The surface our binder covers is mostly helical, with acidic side chains scattered among hydrophobic ones. It belongs to a DUF3969 family protein from Bacillota.

Here is the target: MKLIIEIDNDTYLQSYLSILSIGVLECLEKKLISYDDAMNILYFPGIIDKFEEIFPDLGNALHLGTELEDVAELIPEKLAQSICEIRKLNSKSIKFDASKKQHVFYKLI

And here is the starting binder, a nanobody: QLQLVESGGGLVQAGGSMRLSCAASRNIATIQRGWHRQAPGKQRELVAKIERGKINRADSVKGRFTISRDNTKNTVYLQMNSLKVEDTAVYYCAADFLIIEEYYWGQGTQVTVSS

Folding the sequences together gives this model.
């Protein structure tokens, strides 16, 4: 089974990825996923470089997310603050259009 | 605590080569690492860094200095070739957590280039 997600609007794409990042941060904070899981879901450097070319602020926030494993291991007292800062950046990147048009489409194949 | 330990400094003749090593006490493969230097009476300046897999070098060292890393040893290297007297400085290893906006510095190693 394969899920294909089509997003035909840049504002919705940025918002979709920002929401996903917030979800990943929540799961990391609650220890529901590993840092390897977070990297496999979203914090993968190669794709983050592509997102940053289109959405500089989102890309920066995602790059900061890649540091969280090292923060947790080396400076654990700063982890909660770091998650909070990235969540703030992701929240600022969420922008929905009031037009009520659908821009996110799912296909199961 | 994270500790950065530089090695490889010393005295070298102009035109010579030297390799600096910076070993980290823990695995920091995803943290930005680099080399800075400070000559007597001058401000500390960037020499070379690896940031998000990309290398940045000061113009004054391009073609002469190469930064590399060995993640299996948690070590970053600075290969310095064609050394000049003006390269004389204390060389510092740095680790940069971008999310925290703090640098972690080694103690420095002296490089002296004699004419």
């Amino acid at each position: 089974m394969k899920l294909i997600i089509e997003i035909d609007n840049d504002t919705y794409l940025q918002s979709y990825l920002s929401i996903l990042s917030i979800g990943v941060l929540e799961c990391l904070e609650k220890k529901l996923i590993s840092y390897d899981d977070a990297m496999n879901i979203l914090y993968f450097p190669g794709i983050i470089d592509k997102f940053e070319e289109i959405f500089p602020d989102l890309g920066n926030a995602l790059h900061l997310g890649t540091e969280l494993e090292d923060v947790a291991e080396l400076i654990p007292e700063k982890l909660a603050q770091s998650i909070c800062e990235i969540r703030k950046l992701n929240s600022k990147s969420i922008k929905f259009d009031a037009s009520k048009k659908q821009h996110v489409f799912y296909k199961l194949i | 605590q994270l500790q950065l330990v530089e090695s490889g400094g010393g005295l070298v003749q102009a035109g010579g080569s030297m390799r600096l090593s910076c070993a980290a006490s823990r695995n920091i493969a995803t943290i930005q690492r680099g080399w800075h230097r400070q000559a007597p009476g001058k401000q500390r300046e960037l020499v070379a860094k690896i940031e998000r897999g990309k290398i940045n070098r000061a113009d004054s060292v391009k073609g002469r200095f190469t930064i590399s890393r060995d993640n299996t040893k948690n070590t970053v290297y600075l290969q310095m070739n064609s050394l000049k007297v003006e390269d004389t400085a204390v060389y510092y290893c740095a680790a940069d957590f971008l999310i925290i906006e703090e640098y972690y510095w080694g103690q420095g190693t002296q490089v002296t280039v004699s004419s």

Every structure and outcome here comes from computation, and none from experiment. Numbering runs sequentially along each chain, without an antibody scheme. Each step edits the parent sequence, meaning the best binder so far, and only an improvement replaces it.

We begin with T to N at position 30, F to I at 97 and I to V at 99. Honestly, this mutant looks like an improvement in predicted binding, and it becomes the parent sequence. The start has no reliable placement to compare with. Now N30, in CDR1, hydrogen-bonds to target T66 and D70. In CDR3, I97 meets target I75, while V99 nestles against target L64, S82 and I86, a plausible home for a small hydrophobic side chain.

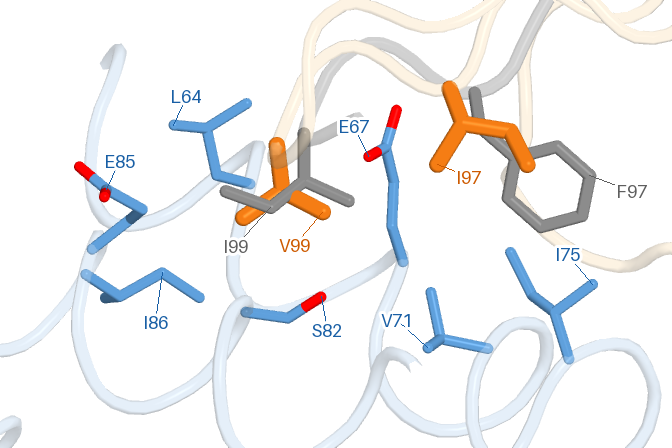
I to V at position 99 and F to I at 97 near target L64, I75 and I86, with old side chains gray, new ones orange and target residues blue. The close-ups each come from a single predicted structure, whose polar contacts are dashed; the text follows the consensus of the predictions, so the two can differ.

If the binder is given A to R at position 29 and L to K at 98, it is predicted to bind better, so we keep both. R29 adds salt bridges to target D36 and E69, which alanine cannot make, while position 98 retains its backbone hydrogen bond to target E67. Charge pairing may help, though neither edit is tested alone.

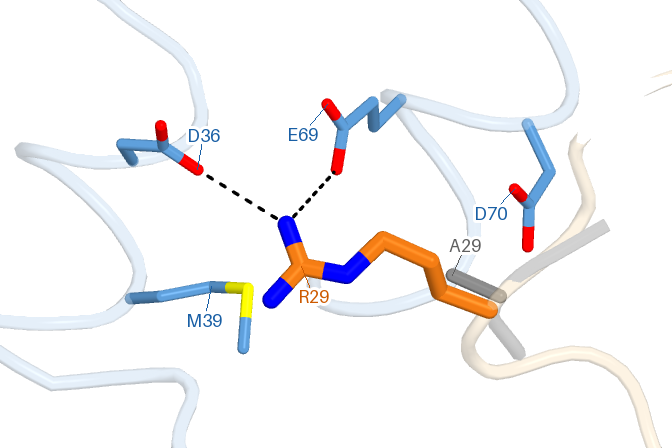
A to R at position 29, beside target D36 and E69.

The computed effect of I to L at position 31, R to K at 52 and E to K at 102 is neutral. L31 still touches target D70, but the lysines give up salt bridges to target D49, E52 and K78. Those bridges may be replaceable.

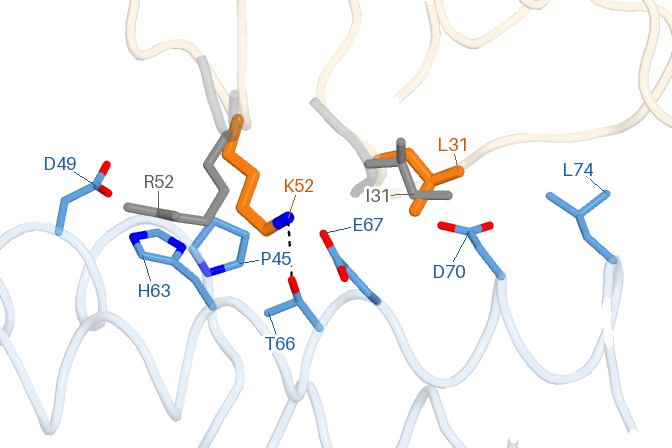
R to K at position 52 and I to L at 31, with target P45, E67 and D70.

Where we make I to Y at position 28, K to I at 98 and V to T at 99, predicted affinity plunges. No dependable pose remains. Threonine would bring a hydroxyl to where valine meets target L64 and I86, which is one possible cause.

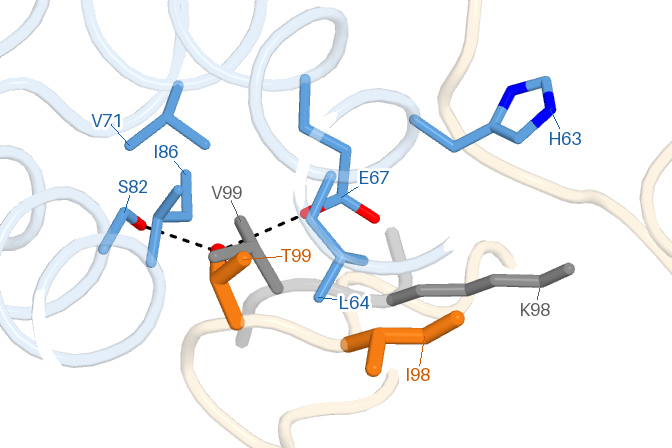
V to T at position 99 and K to I at 98, near target L64, E67 and I86.

With I to Y at position 97 and V to R at 99, modelled binding falls far short of the parent sequence. Again the binder cannot be placed with confidence. I97 only grazes the target, whereas V99 occupies a largely hydrophobic patch that probably suits a long, charged arginine poorly.

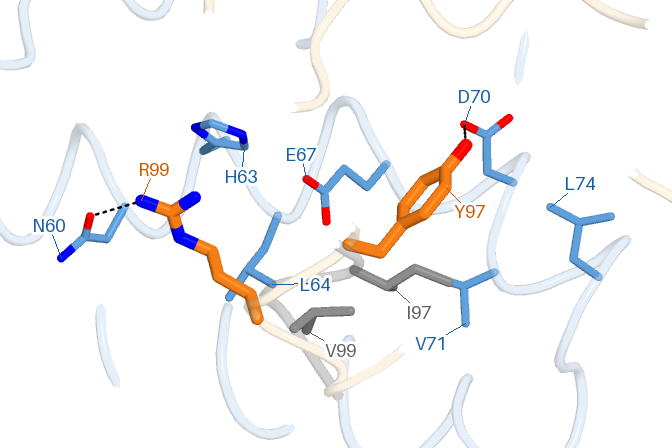
V to R at position 99 and I to Y at 97, around target L64, E67 and V71.

Next come N to F at position 27, N to Y at 30 and E to R at 102. Honestly, the prediction looks like a wash. Y30 trades hydrogen bonds for added packing against target M39 and P45, and R102 puts a like charge near target K78. Gains and losses may cancel.

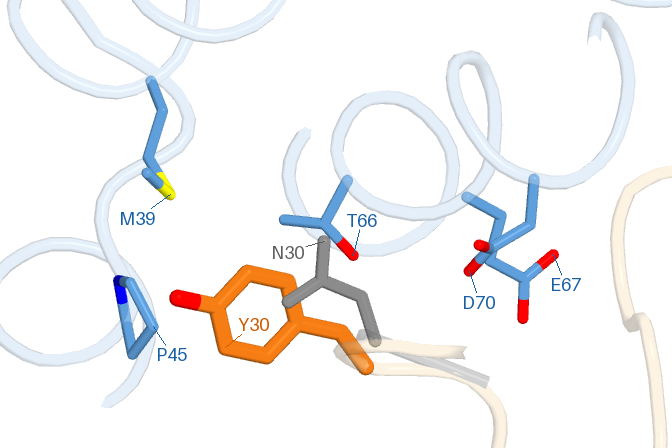
N to Y at position 30, with target M39, P45 and T66.

Given R to P at position 26 and E to D at 102, the binder is expected to bind much as before. Both positions lose their salt bridges, to target E73 and K78 respectively, but binder R29 picks up E73, perhaps compensating.

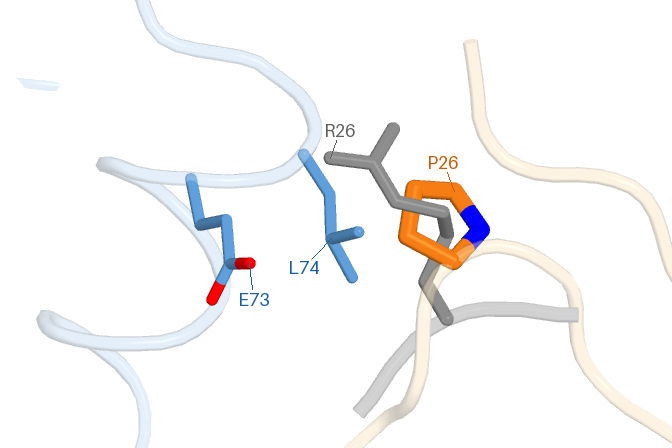
R to P at position 26, beside target E73 and L74.

The predicted effect of R to D at position 26, I to F at 28 and R to K at 52 is detrimental. F28 rests on target L74, but D26 cannot pair with target E73, and K52 lacks arginine's bridge to target D49. Similar losses are tolerated in earlier steps, so the contacts don't fully explain this.

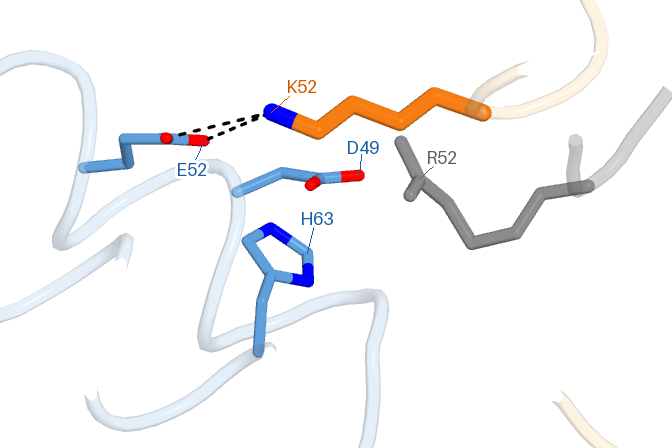
R to K at position 52 near target D49, E52 and H63, with the old binder overlaid on the new pose.

Where we make Q to E at position 32 and R to G at 52, computed affinity drops. Position 32 has no lasting contact either way. Glycine surrenders arginine's packing and its bridges to target D49 and E52, and both edits make the binder more negative, plausibly a liability against this acidic surface.

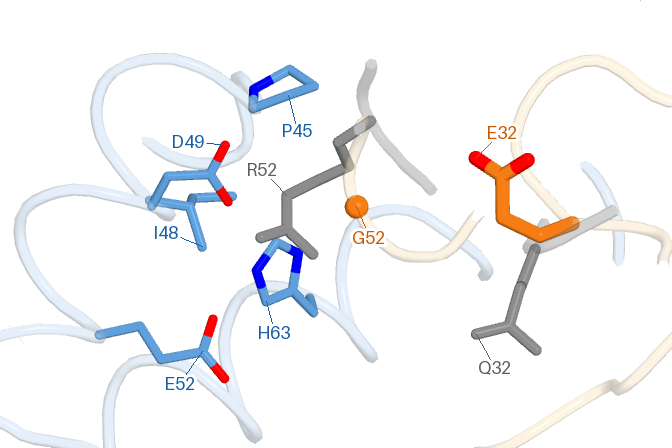
R to G at position 52 and Q to E at 32, with target D49, E52 and H63.

The variant with N to Q at position 30 and V to N at 99 badly underperforms the parent sequence in predicted binding. Q30 loses the hydrogen bond to the backbone of target T66. N99 gains hydrogen bonds to target L64, E67 and S82, but these may not repay the cost of taking an amide out of water.

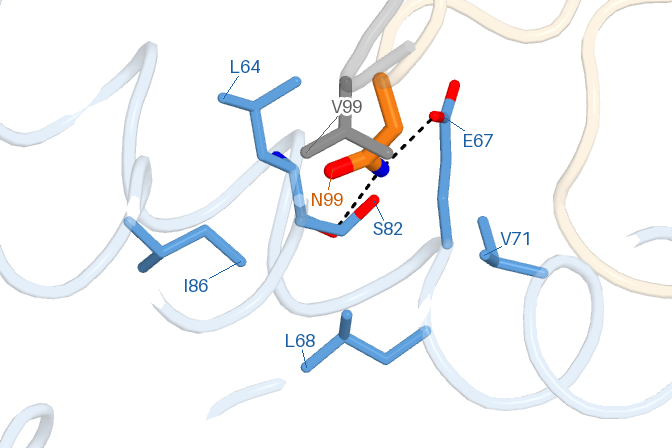
V to N at position 99, among target L64, E67 and S82.

Now take I to K at position 28, E to Q at 51 and K to Y at 54. This looks like a long way backward in the prediction. The pose shifts: in CDR2, Q51 leaves target H63 for P45 and T66, and Y54 abandons target D49 and E52. Binder R29 and N30 also lose hydrogen bonds, suggesting that the disturbance spreads.

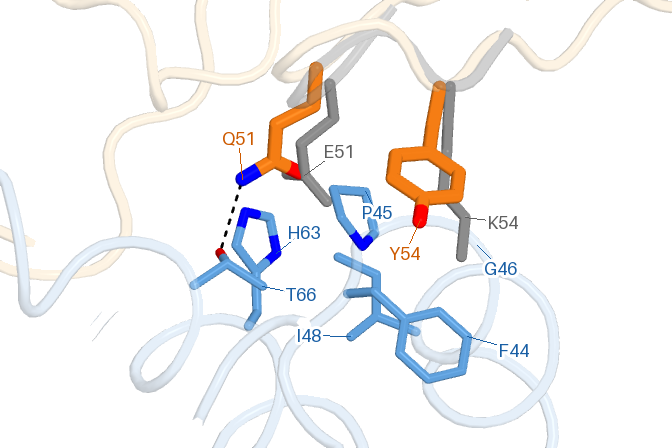
E to Q at position 51 and K to Y at 54 near target P45, G46 and T66, with the old binder overlaid on the new pose.

If the binder gets K to F at position 98 and V to F at 99, it is expected to bind worse. F98 adds packing, while F99 loses target I86 and reaches K78, Q81 and E85 instead. Being hydrophobic may not be enough at 99 if the side chain is too large.

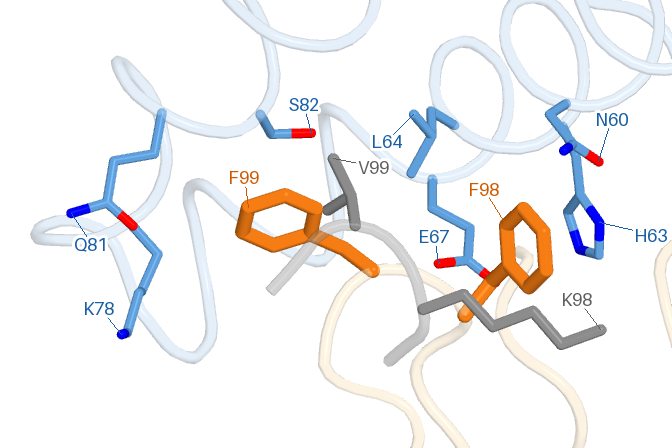
V to F at position 99 and K to F at 98, with target H63, L64 and Q81.

The effect of R to E at position 29, E to Y at 51 and R to G at 52 on modelled binding is neutral. Both arginines' salt bridges vanish, but Y51 takes over R52's packing against target P45, I48 and H63. That, with relief from E51's charge repulsion, may balance the loss.

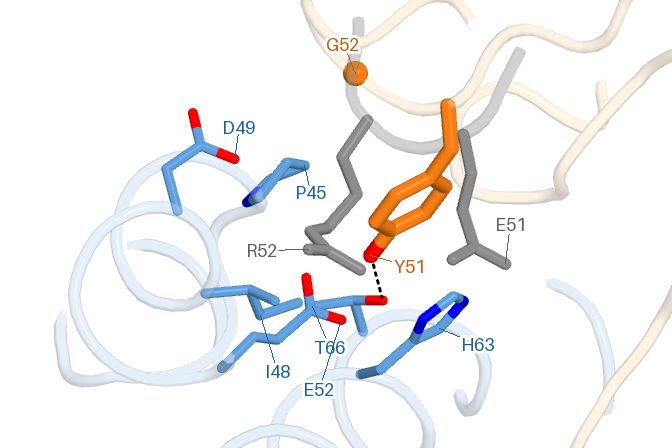
E to Y at position 51 and R to G at 52, near target P45, I48 and H63.

Where we make E to R at position 51 and K to S at 54, predicted affinity climbs, giving a new parent sequence. The old E51 sits close to target E52 and E67, acid against acid. R51 instead bridges to target D49 and E52, while S54 hydrogen-bonds to D49. Turning repulsion into attraction is a likely reason, though the edits come together.

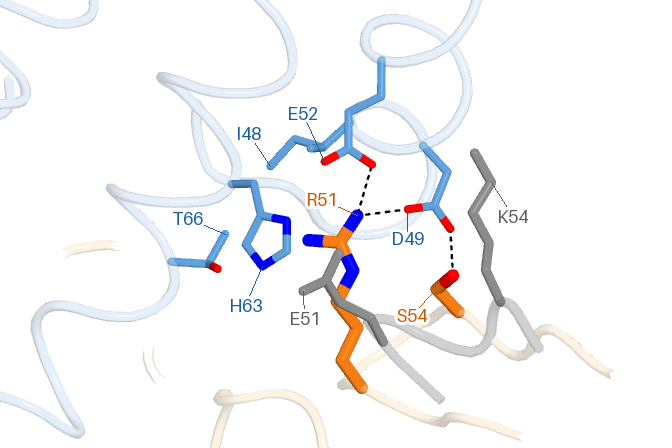
E to R at position 51 and K to S at 54, beside target D49, E52 and H63.

With R to Y at position 51 and K to V at 98, computed binding trails the parent sequence. Y51 still leans on target H63 but forfeits both salt bridges, and V98 loses a hydrogen bond to target N60. Valine's new packing on target L64 apparently cannot make up the difference.

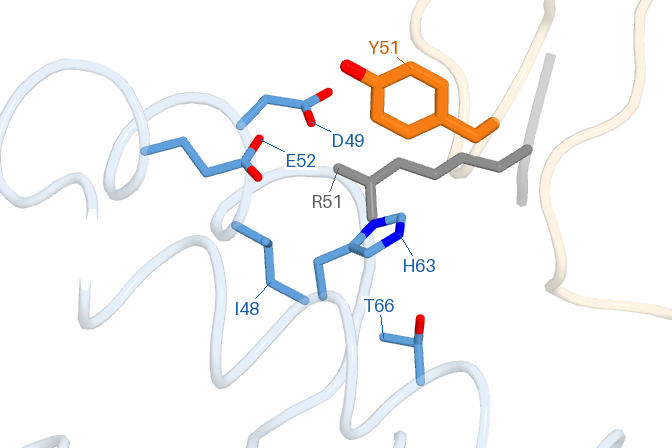
R to Y at position 51, with target D49, E52 and H63.

What about R to K at position 29 and N to R at 30? Honestly, the prediction looks like a setback. Both new side chains pair with target E69, but position 30 loses its hydrogen bond to the backbone of target T66, and binder R51 loses target E52. Placement seems to matter more than simply adding positive charge.

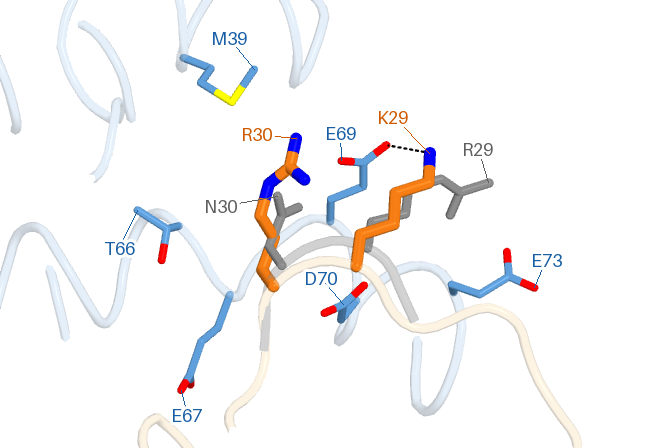
N to R at position 30 and R to K at 29, near target T66, E69 and D70.

If the binder is given I to L at position 31, R to G at 52 and K to N at 98, it is predicted to bind better, and all three edits stay. L31 keeps the packing on target E67 and D70, and N98 keeps the backbone bond to E67. With R51 present, the outgoing R52 makes no salt bridges, which may be why glycine is now affordable. The gain itself has no clear explanation in the contacts.

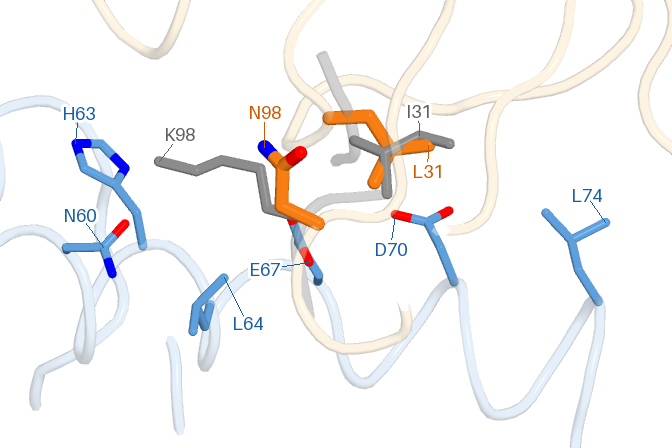
I to L at position 31 and K to N at 98, with target H63, E67 and D70.

The modelled effect of R to Y at position 51, G to E at 53 and I to V at 100 is detrimental. Y51 gains packing but loses the bridge to target E52. E53 loses glycine's backbone bond to target D49, and the shorter V100 lets go of target I75. Any of these could contribute.

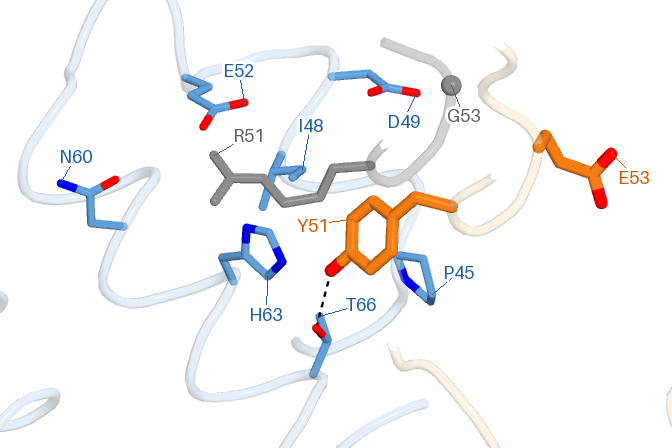
R to Y at position 51 and G to E at 53, around target D49, E52 and H63.

The best design is therefore the parent sequence carrying R29, N30, L31, R51, G52, S54, I97, N98 and V99. It is predicted to bind far better than the start, with a confidently modelled interface.

Here is its sequence: QLQLVESGGGLVQAGGSMRLSCAASRNIRNLQRGWHRQAPGKQRELVAKIRGGSINRADSVKGRFTISRDNTKNTVYLQMNSLKVEDTAVYYCAADINVIEEYYWGQGTQVTVSS

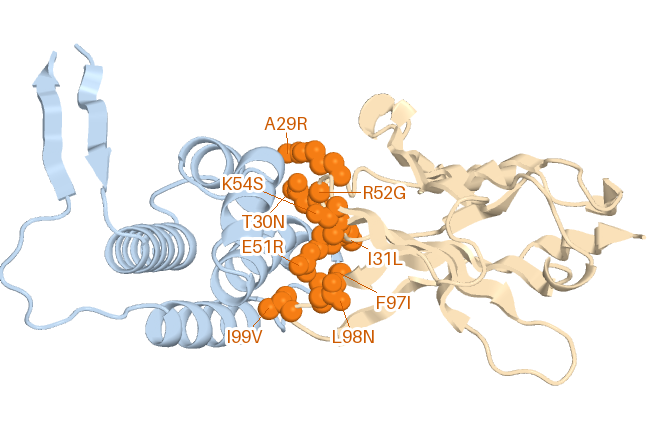
The final complex, with the target pale blue, the binder pale orange and side chains that differ from the start as orange spheres.

So what does this target want? In CDR3, the predictions favor a compact hydrophobic valine at 99 against target L64, S82 and I86, with the backbone at 98 and 99 bonded to target E67 and I100 resting on target I75. In CDR2 they favor arginine at 51, facing target E52 and H63, after which glycine suffices at 52. In CDR1 they favor asparagine at 30, bonded to target T66, though tyrosine is tolerated, and an aliphatic side chain at 31. Arginines at 26 and 29 pair with target acids but appear replaceable.

The predictions argue against polar, charged or bulky replacements at 99, and against giving up arginine at 51 for an acid or a tyrosine. Since every step combines edits, each of these preferences remains an inference.